The most distinctive feature of this site is a phenylalanine on a strand of the target whose backbone is open to pairing with a binder. The target is RfaP, the lipopolysaccharide core heptose(I) kinase from Pseudomonas, and the sequence shown may be only one domain of it.

Target sequence: GAGQEWVAIQRLQALGVPTMTAVAFGEKGSNPADQYSFIITQELTPIISLEDLTLDWVKQPPVPAIKHALTLELARTVGAMHRGGVNHRDCYLCHFLLHTDRPISVDNLKLSVIDLHRAQVRATIPVRWRNKDLAGLYYSALEIGLTQRDKLRFPKAY

The binder is an 84-residue minibinder. Starting design: SKEGEELMALAIKILKENGIEVQQPKITKPLKIVPGDEDDEDDGDEEEVEFEAIVILNGEPQRARIIIERNLKTGKVGISIYLK

Predicted starting complex, target first:
Amino acid sequence: GAGQEWVAIQRLQALGVPTMTAVAFGEKGSNPADQYSFIITQELTPIISLEDLTLDWVKQPPVPAIKHALTLELARTVGAMHRGGVNHRDCYLCHFLLHTDRPISVDNLKLSVIDLHRAQVRATIPVRWRNKDLAGLYYSALEIGLTQRDKLRFPKAY
Amino acid sequence: SKEGEELMALAIKILKENGIEVQQPKITKPLKIVPGDEDDEDDGDEEEVEFEAIVILNGEPQRARIIIERNLKTGKVGISIYLK
């Protein structure tokens, strides 16, 4: 919900994990049955999602060094989020945005996490929820042409 | 479905009550039930609908993707507005 997203954005910002900018947040109701909240966020720009970036990787494979660096940066981002007590619950390639205000190069990758409306914030993330995020991410990357060696790079940087 | 449209209508009503006019709403992902956190007593399963619309903010129309969720255990409603 909107309250979850509000809290998650603030936690990720405190952790130094790039994410959306909240424009507004509101809530109303002391009665649980009439309680509501809303959040307004601005989409980041310029960007490309990892889903869109990888759409044609099977037909047009990327430079291997770029693929490796992206894998490591994604692993670091997800690892930082989880160690900081945040699990996404919709952890897919489409919810990680690569910033394109800079050239895409091995040492110049910046990722932001978006769509945090189902995210949970705790002191420590239960292993079950951490693993659900990782499984979803893996599932979202099944058709982009990753080798087994590519997949093994993720845990090393996580 | 009728339930999905009722949830979208609820979102529009809430946003209007908060000074946010919604125009041309169109459901893009129909009603689904998403599971709650089994480790949290207060987090039940939720109904979720996603729609696109034009939202009027301070007199300015902006395209938005809007998600409304309603908790089936508590009745709490959350609306996430993503400005394009």
């Amino acid at each position: 919900g909107a309250g979850q997203e509000w809290v998650a954005i603030q936690r990720l910002q405190a952790l130094g994990v790039p994410t959306m900018t909240a424009v507004a947040f509101g809530e109303k109701g002391s009665n649980p049955a009439d309680q509501y909240s809303f959040i307004i966020t601005q989409e980041l720009t310029p960007i490309i999602s990892l889903e869109d970036l990888t759409l044609d990787w099977v037909k047009q494979p990327p430079v291997p060094a770029i693929k490796h660096a992206l894998t490591l940066e994604l692993a670091r981002t997800v690892g930082a989020m989880h160690r900081g007590g945040v699990n996404h619950r919709d952890c897919y390639l489409c919810h990680f945005l690569l910033h394109t205000d800079r050239p895409i190069s091995v040492d110049n990758l910046k990722l932001s996490v978006i769509d945090l409306h189902r995210a949970q914030v705790r002191a420590t993330i239960p292993v079950r929820w951490r693993n659900k995020d990782l499984a979803g991410l893996y599932y979202s990357a099944l058709e982009i042409g990753l080798t087994q060696r590519d997949k093994l790079r993720f845990p090393k940087a996580y | 479905s009728k339930e999905g449209e009722e949830l979208m209508a609820l979102a529009i009503k809430i946003l209007k009550e908060n000074g946010i006019e919604v125009q041309q709403p169109k459901i893009t992902k129909p009603l689904k039930i998403v599971p709650g956190d089994e480790d949290d007593e207060d987090d039940g399963d939720e109904e979720e609908v996603e729609f696109e619309a034009i939202v009027i903010l301070n007199g300015e129309p902006q395209r938005a993707r809007i998600i409304i969720e309603r908790n089936l255990k508590t009745g709490k409603v959350g609306i996430s507005i993503y400005l394009k």

That phenylalanine is F38. In the starting design, L15, N18 and I20 of the binder's first helix and the loop after it lay against it, as did I79 on strand 5. The same binder strand ran along target residues Q35 to E43, pairing backbone to backbone. At one end of the site, the binder's acidic loop (D37, E38, D39) faced the target's R122, R128 and W129. At the other, binder R65, E69, S80 and Y82 met a polar patch that included target residues G1, E5, D115 and H117.

Structures and outcomes alike are computed, not measured: each effect below reflects how a structure prediction model scored the interface. Whether any of these designs really binds is unknown.

## Mutant 1: L15K and I79V

L15K altered helix 1, and I79V altered strand 5; both positions faced the target's F38. Predicted affinity fell, and the baseline stayed as it was. K15 still lay against F38, while V79 kept its backbone pairing with S37 and I39 but lost its side-chain contact with F38. Binder residues I20, L57 and V77 also lost contacts. A likely reason is that a charged lysine suits the greasy face of F38 less well than leucine, though the two edits were not separated.

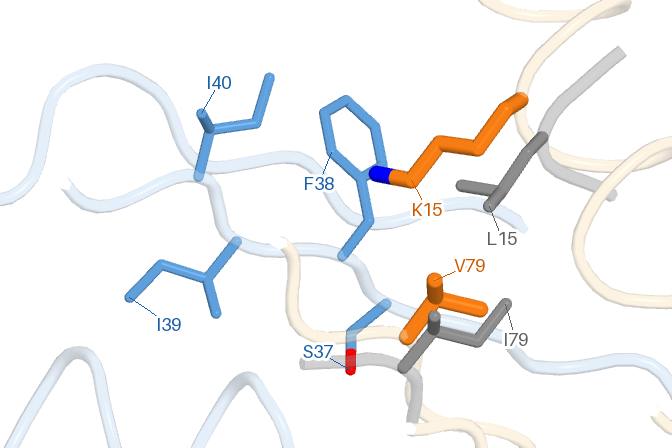
Close-up of I79V and L15K with target residues S37, F38, I39 and I40; the old side chain is gray, the new one orange and the target's residues blue. These views use one predicted model apiece and draw its polar contacts as dashes; only those that persist from model to model count as bonds in the text.

## Mutant 2: I14M and Y82H

I14M was on helix 1, beside the target's Y36, and Y82H was near the end of strand 5. This mutant was predicted to bind about as well as the baseline, which was kept. M14 still touched Y36, as expected when one hydrophobic side chain replaces another. Y82 had hydrogen-bonded to target E5 and touched M20 and D115; H82 gave up E5 and D115, kept M20, and gained E43 and a hydrogen bond to T41. Those exchanges may roughly have cancelled.

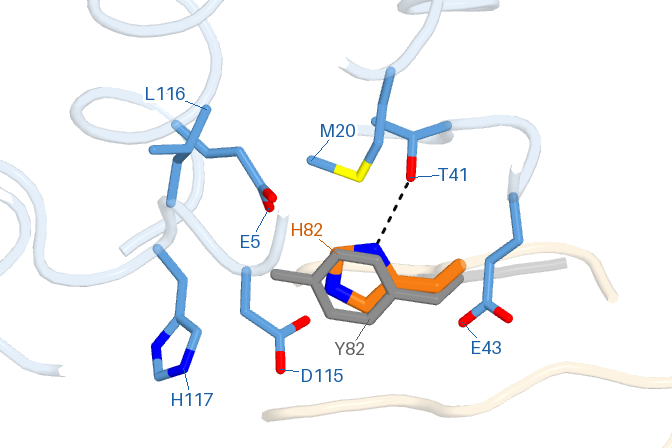
Close-up of Y82H with target residues E5, M20, T41, E43, D115, L116 and H117.

## Mutant 3: E48Y and L83F

E48Y changed strand 3 near the target's H117, and L83F changed the end of strand 5. The pair scored below the baseline and was not carried forward. Y48 made a firmer contact with H117 than E48 had. F83 kept its backbone pairing with target T41 and E43 and its contact with I40, but its side chain no longer met T41 or Q42, and nearby L57 lost I40. The bulkier aromatic ring may fit this spot less well than leucine, though E48Y changed alongside it.

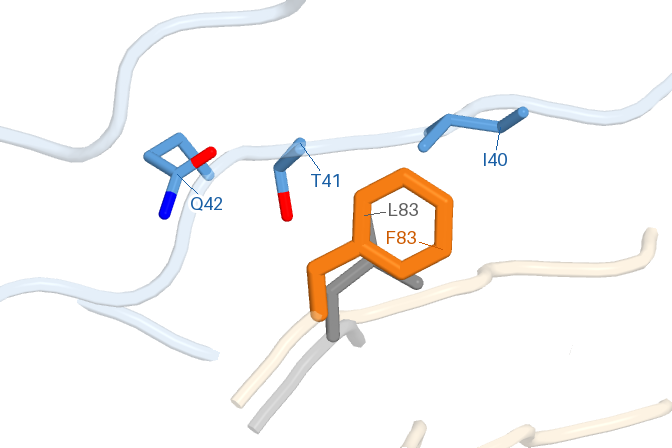
Close-up of L83F with target residues I40, T41 and Q42.

## Mutant 4: P35V and R65T

P35V was in the loop before the acidic stretch, and R65T was on strand 4. In silico, the mutant came out level with the baseline, so neither edit was adopted. P35 had made a backbone hydrogen bond to target R89, which V35 lost, keeping only slight contact there. R65 had formed a salt bridge with target D115; the shorter, uncharged T65 reached nothing steadily. The contacts do not explain why these losses cost so little.

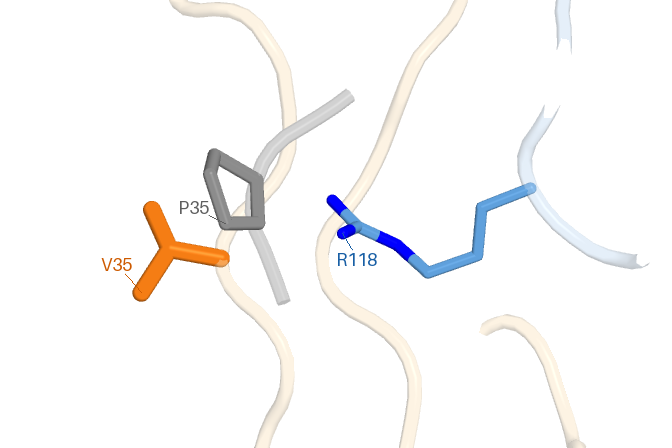
Close-up of P35V with target residue R118.

## Mutant 5: I79V and I81V

Both edits were on strand 5, each trimming an isoleucine to valine. Predicted affinity was essentially unchanged, and the baseline remained in place. V79 kept its contact with target F38, and V81 kept its contact with I40. The backbone pairing with S37, I39 and T41 also survived. Valine is still hydrophobic and only slightly smaller, which probably explains the tolerance.

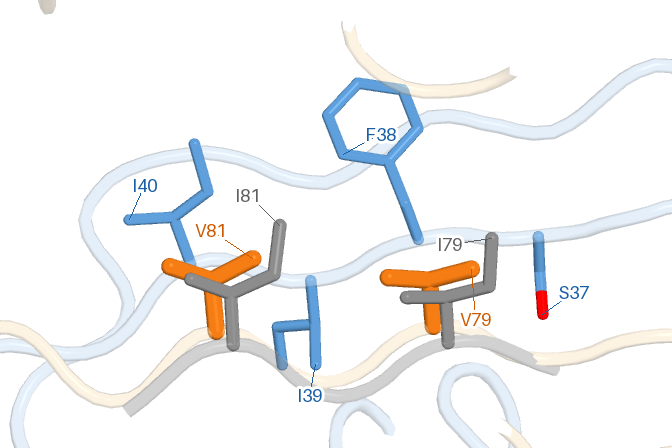
Close-up of I79V and I81V with target residues S37, F38, I39 and I40.

## Mutant 6: P35E and E69H

P35E returned to the loop position facing target R89, and E69H changed strand 4 near the target's first residue. The mutant neither outperformed nor underperformed the baseline in silico, and the baseline was retained. E35 made the same backbone hydrogen bond to R89 as proline had. E69 had hydrogen-bonded to H117 and to the backbone of G1; H69 lost both bonds but rested against H117. That aromatic contact may have offset the lost bonds.

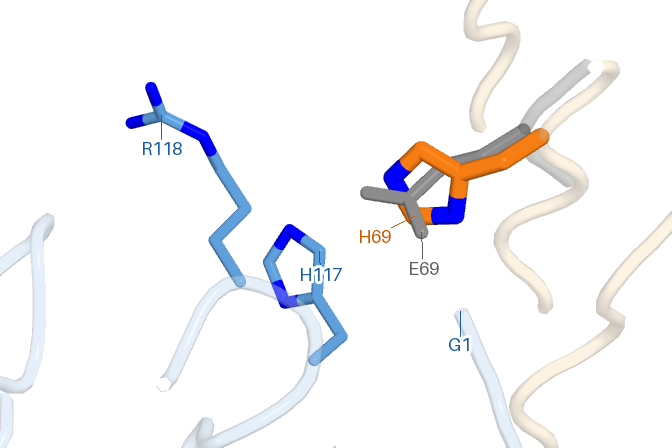
Close-up of E69H with target residues G1, H117 and R118.

## Mutant 7: E17Q and D43Y

E17Q was on helix 1 near the target's Y36, and D43Y was in the acidic loop near R89. The mutant scored on a par with the baseline, which stood. Q17 touched Y36 as lightly as E17 had. Y43 exchanged a slight contact with R89 for an equally slight one with Q4. Neither original side chain had been doing much at the interface, so little was probably at stake.

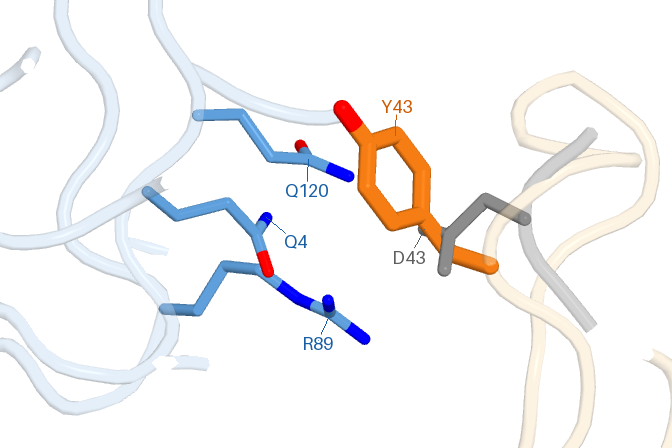
Close-up of D43Y with target residues Q4, R89 and Q120.

## Mutant 8: E38D and L83F

E38D shortened an acidic side chain in the loop, and L83F appeared again on strand 5. This version was predicted to bind worse and was set aside. E38's salt bridge with target R128 was lost, although neighboring D39 formed one with the same arginine. F83 kept I40, Q42 and its backbone pairing but lost its side-chain contact with T41, and L57 again lost I40. Ring size at position 83 is a plausible cause, but the shorter acid could also have contributed.

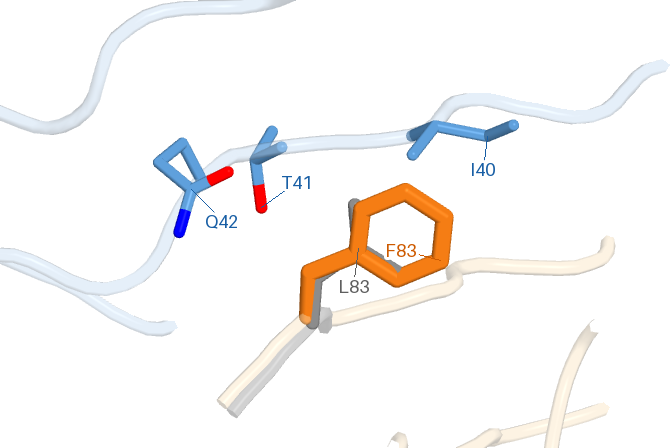
Close-up of L83F with target residues I40, T41 and Q42.

## Mutant 9: I67T and Y82F

I67T was on strand 4, against the target's H117, and Y82F removed a hydroxyl on strand 5. Predicted affinity held steady, and the baseline did not change. T67 lost contact with H117. F82 lost the hydrogen bond to target E5 and the contacts with M20 and D115, touching E43 instead, while R65 lost its salt bridge with D115. The contacts alone would suggest a penalty, and they do not explain its absence.

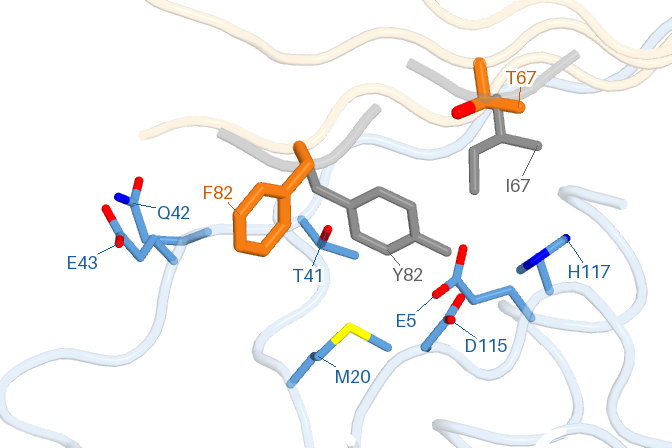
Close-up of Y82F and I67T with target residues E5, M20, T41, Q42, E43, D115 and H117.

## Mutant 10: S80N and Y82R

Both edits were on strand 5, at positions that had each hydrogen-bonded to the target's E5. The mutant outperformed the baseline in silico, and both edits were carried forward. N80 kept the bond to E5, added one to the backbone of A2, and touched A2 and I39. R82 formed a salt bridge with D115 and lay beside E43. A positive charge among the target's acids E5, E43 and D115 is a sensible match, but the gain belongs to the pair, since neither edit was tried alone.

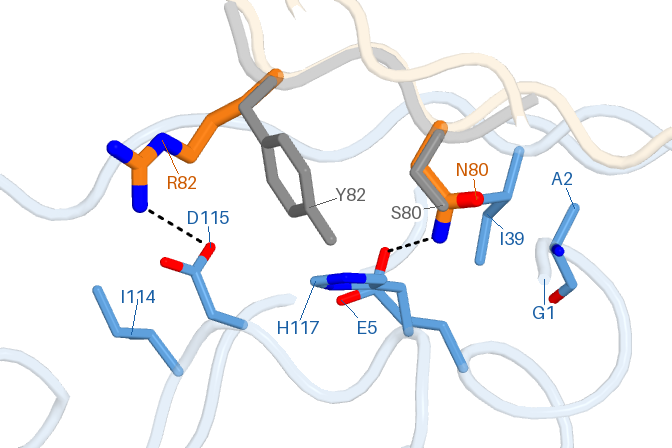
Close-up of Y82R and S80N with target residues G1, A2, E5, I39, I114, D115 and H117.

## Mutant 11: L57H and G78S

Against the new baseline, L57H changed strand 3 near the target's I40, and G78S changed strand 5 near G1 and A2. The mutant was predicted to bind no better and no worse, so neither edit was kept. H57 touched I40 more firmly than L57 had. S78 gained contact with G1 and a hydrogen bond to the backbone of A2. Meanwhile, P35 lost its bond to R89, and D37 exchanged R122 and Q120 for K132 and W129, so gains and losses may have balanced.

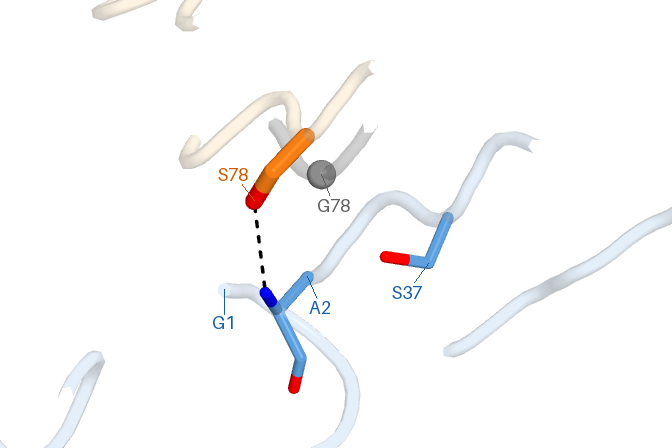
Close-up of G78S with target residues G1, A2 and S37.

## Mutant 12: I14Y and K84Y

I14Y put an aromatic side chain on helix 1, and K84Y changed the binder's last residue. Its score was much the same as the baseline's, which stayed unchanged. Y14 kept its contact with target Y36 and added a hydrogen bond to the target's D34. Y84 made a backbone hydrogen bond to Q42. Why these additions brought no predicted gain is not clear from the contacts.

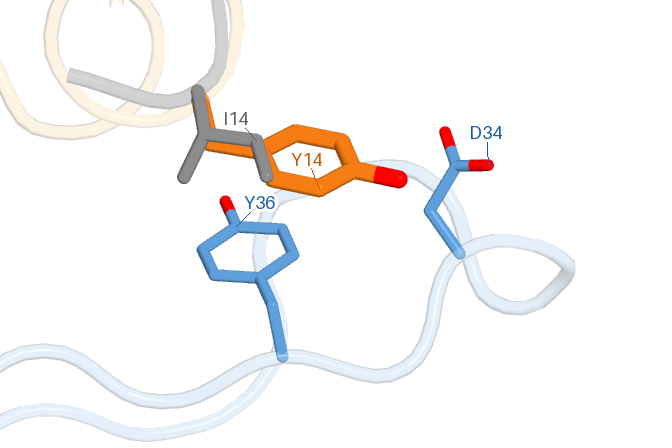
Close-up of I14Y with target residues D34 and Y36.

## Mutant 13: R65Y and N80Y

R65Y was on strand 4, and N80Y altered the recently changed position on strand 5. Predicted affinity rose, and both edits joined the baseline. Y80 gave up the bond to target E5 but hydrogen-bonded to the backbone of G1 and A2 and lay against G1, A2, I39 and H117. A large aromatic side chain that can also hydrogen-bond probably suits this mixed surface. Position 65 had no steady target contact before or after. In the acidic loop, D37 shifted to salt bridges with R89 and K132, so credit cannot be assigned to Y80 alone.

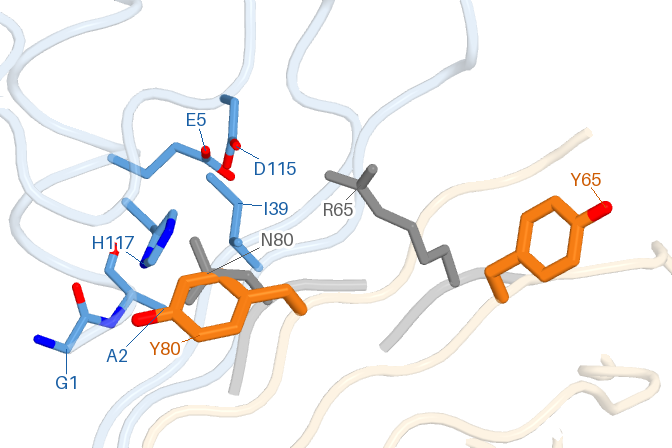
Close-up of N80Y and R65Y with target residues G1, A2, E5, I39, D115 and H117.

## Mutant 14: L15R and R82M

L15R placed a charge on helix 1 beside target F38, and R82M removed one from strand 5. The mutant underperformed the baseline in silico and was dropped. R15 still touched F38, but binder N18 and I20 no longer did. In this baseline, R82 had formed a salt bridge with target E5 and a hydrogen bond to T41; M82 lost both and only touched E43. Uncharged methionine cannot replace a salt bridge, which may explain part of the drop, with L15R the other candidate.

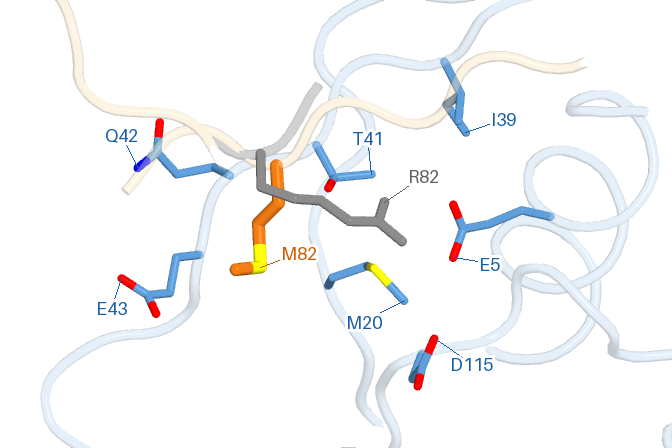
Close-up of R82M with target residues E5, M20, I39, T41, Q42, E43 and D115.

## Mutant 15: I14V and I79E

I14V trimmed a helix 1 side chain beside target Y36, and I79E put an acid on strand 5 facing F38. Predicted affinity was no different from the baseline's, which was left alone. V14 kept its contact with Y36. E79 kept its backbone pairing and its contact with F38, and added a hydrogen bond to Y36. That new bond may have offset the cost of placing a charge beside a greasy ring.

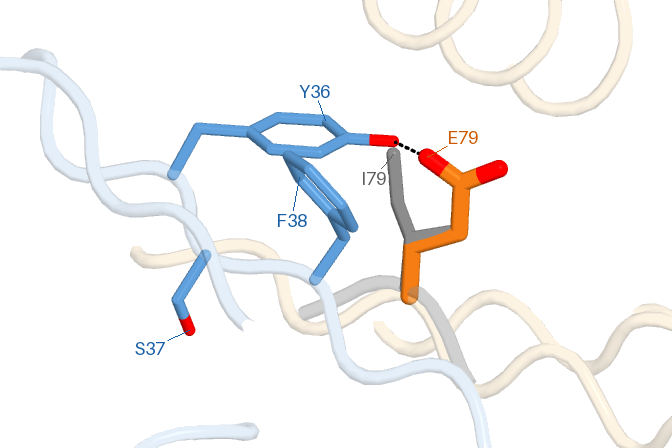
Close-up of I79E with target residues Y36, S37 and F38.

## The final design

The best design was the baseline set by mutant 13, which differs from the start by R65Y, S80Y and Y82R. It was predicted to bind far better than the starting design.

Final design: SKEGEELMALAIKILKENGIEVQQPKITKPLKIVPGDEDDEDDGDEEEVEFEAIVILNGEPQRAYIIIERNLKTGKVGIYIRLK

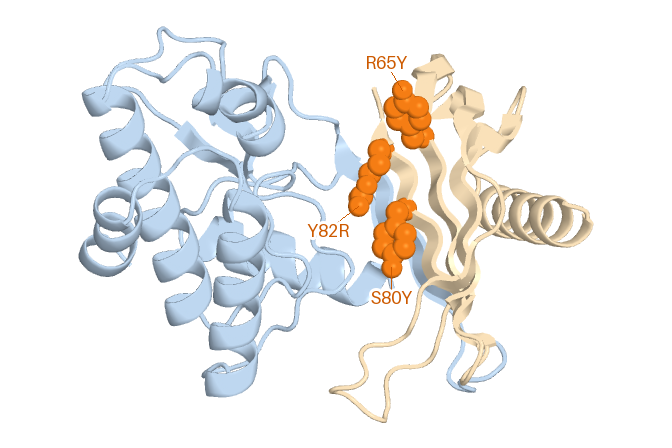
The whole final complex, with the target pale blue, the binder pale orange, and the side chains that differ from the start shown as orange spheres.

## What this target wants from a binder

The predictions favor a binder strand paired with target residues Q35 to E43, carried here by binder positions 77, 79, 81 and 83. Positions 79 and 81 accepted valine together, and 79 even accepted glutamate alongside I14V, so the pairing seems to matter more than the exact side chain at 79. Position 83 is best left as leucine: both mutants with phenylalanine there scored worse, though each carried a second edit.

Facing F38, position 15 should probably stay hydrophobic. Lysine and arginine each appeared in a mutant that scored worse, again with a partner edit. Position 14, beside Y36, was more forgiving, with methionine, tyrosine and valine all appearing in mutants that held level.

The predicted gains came with changes at positions 80 and 82. Near G1, A2 and H117, position 80 appears to favor a large aromatic side chain that can hydrogen-bond, such as tyrosine. Among E5, E43 and D115, position 82 appears to favor arginine; histidine and phenylalanine merely matched tyrosine there, and methionine in place of arginine coincided with a loss. Because these edits always came in pairs, their separate shares remain unknown.

Finally, the acidic loop should keep its negative charge, since in the final model D37, D39 and D43 form salt bridges with R89, R118 and K132. That advice rests on the contacts and on charge matching, not on an isolated edit. Position 35 tolerated valine and glutamate, so it looks like a poor place to seek improvement.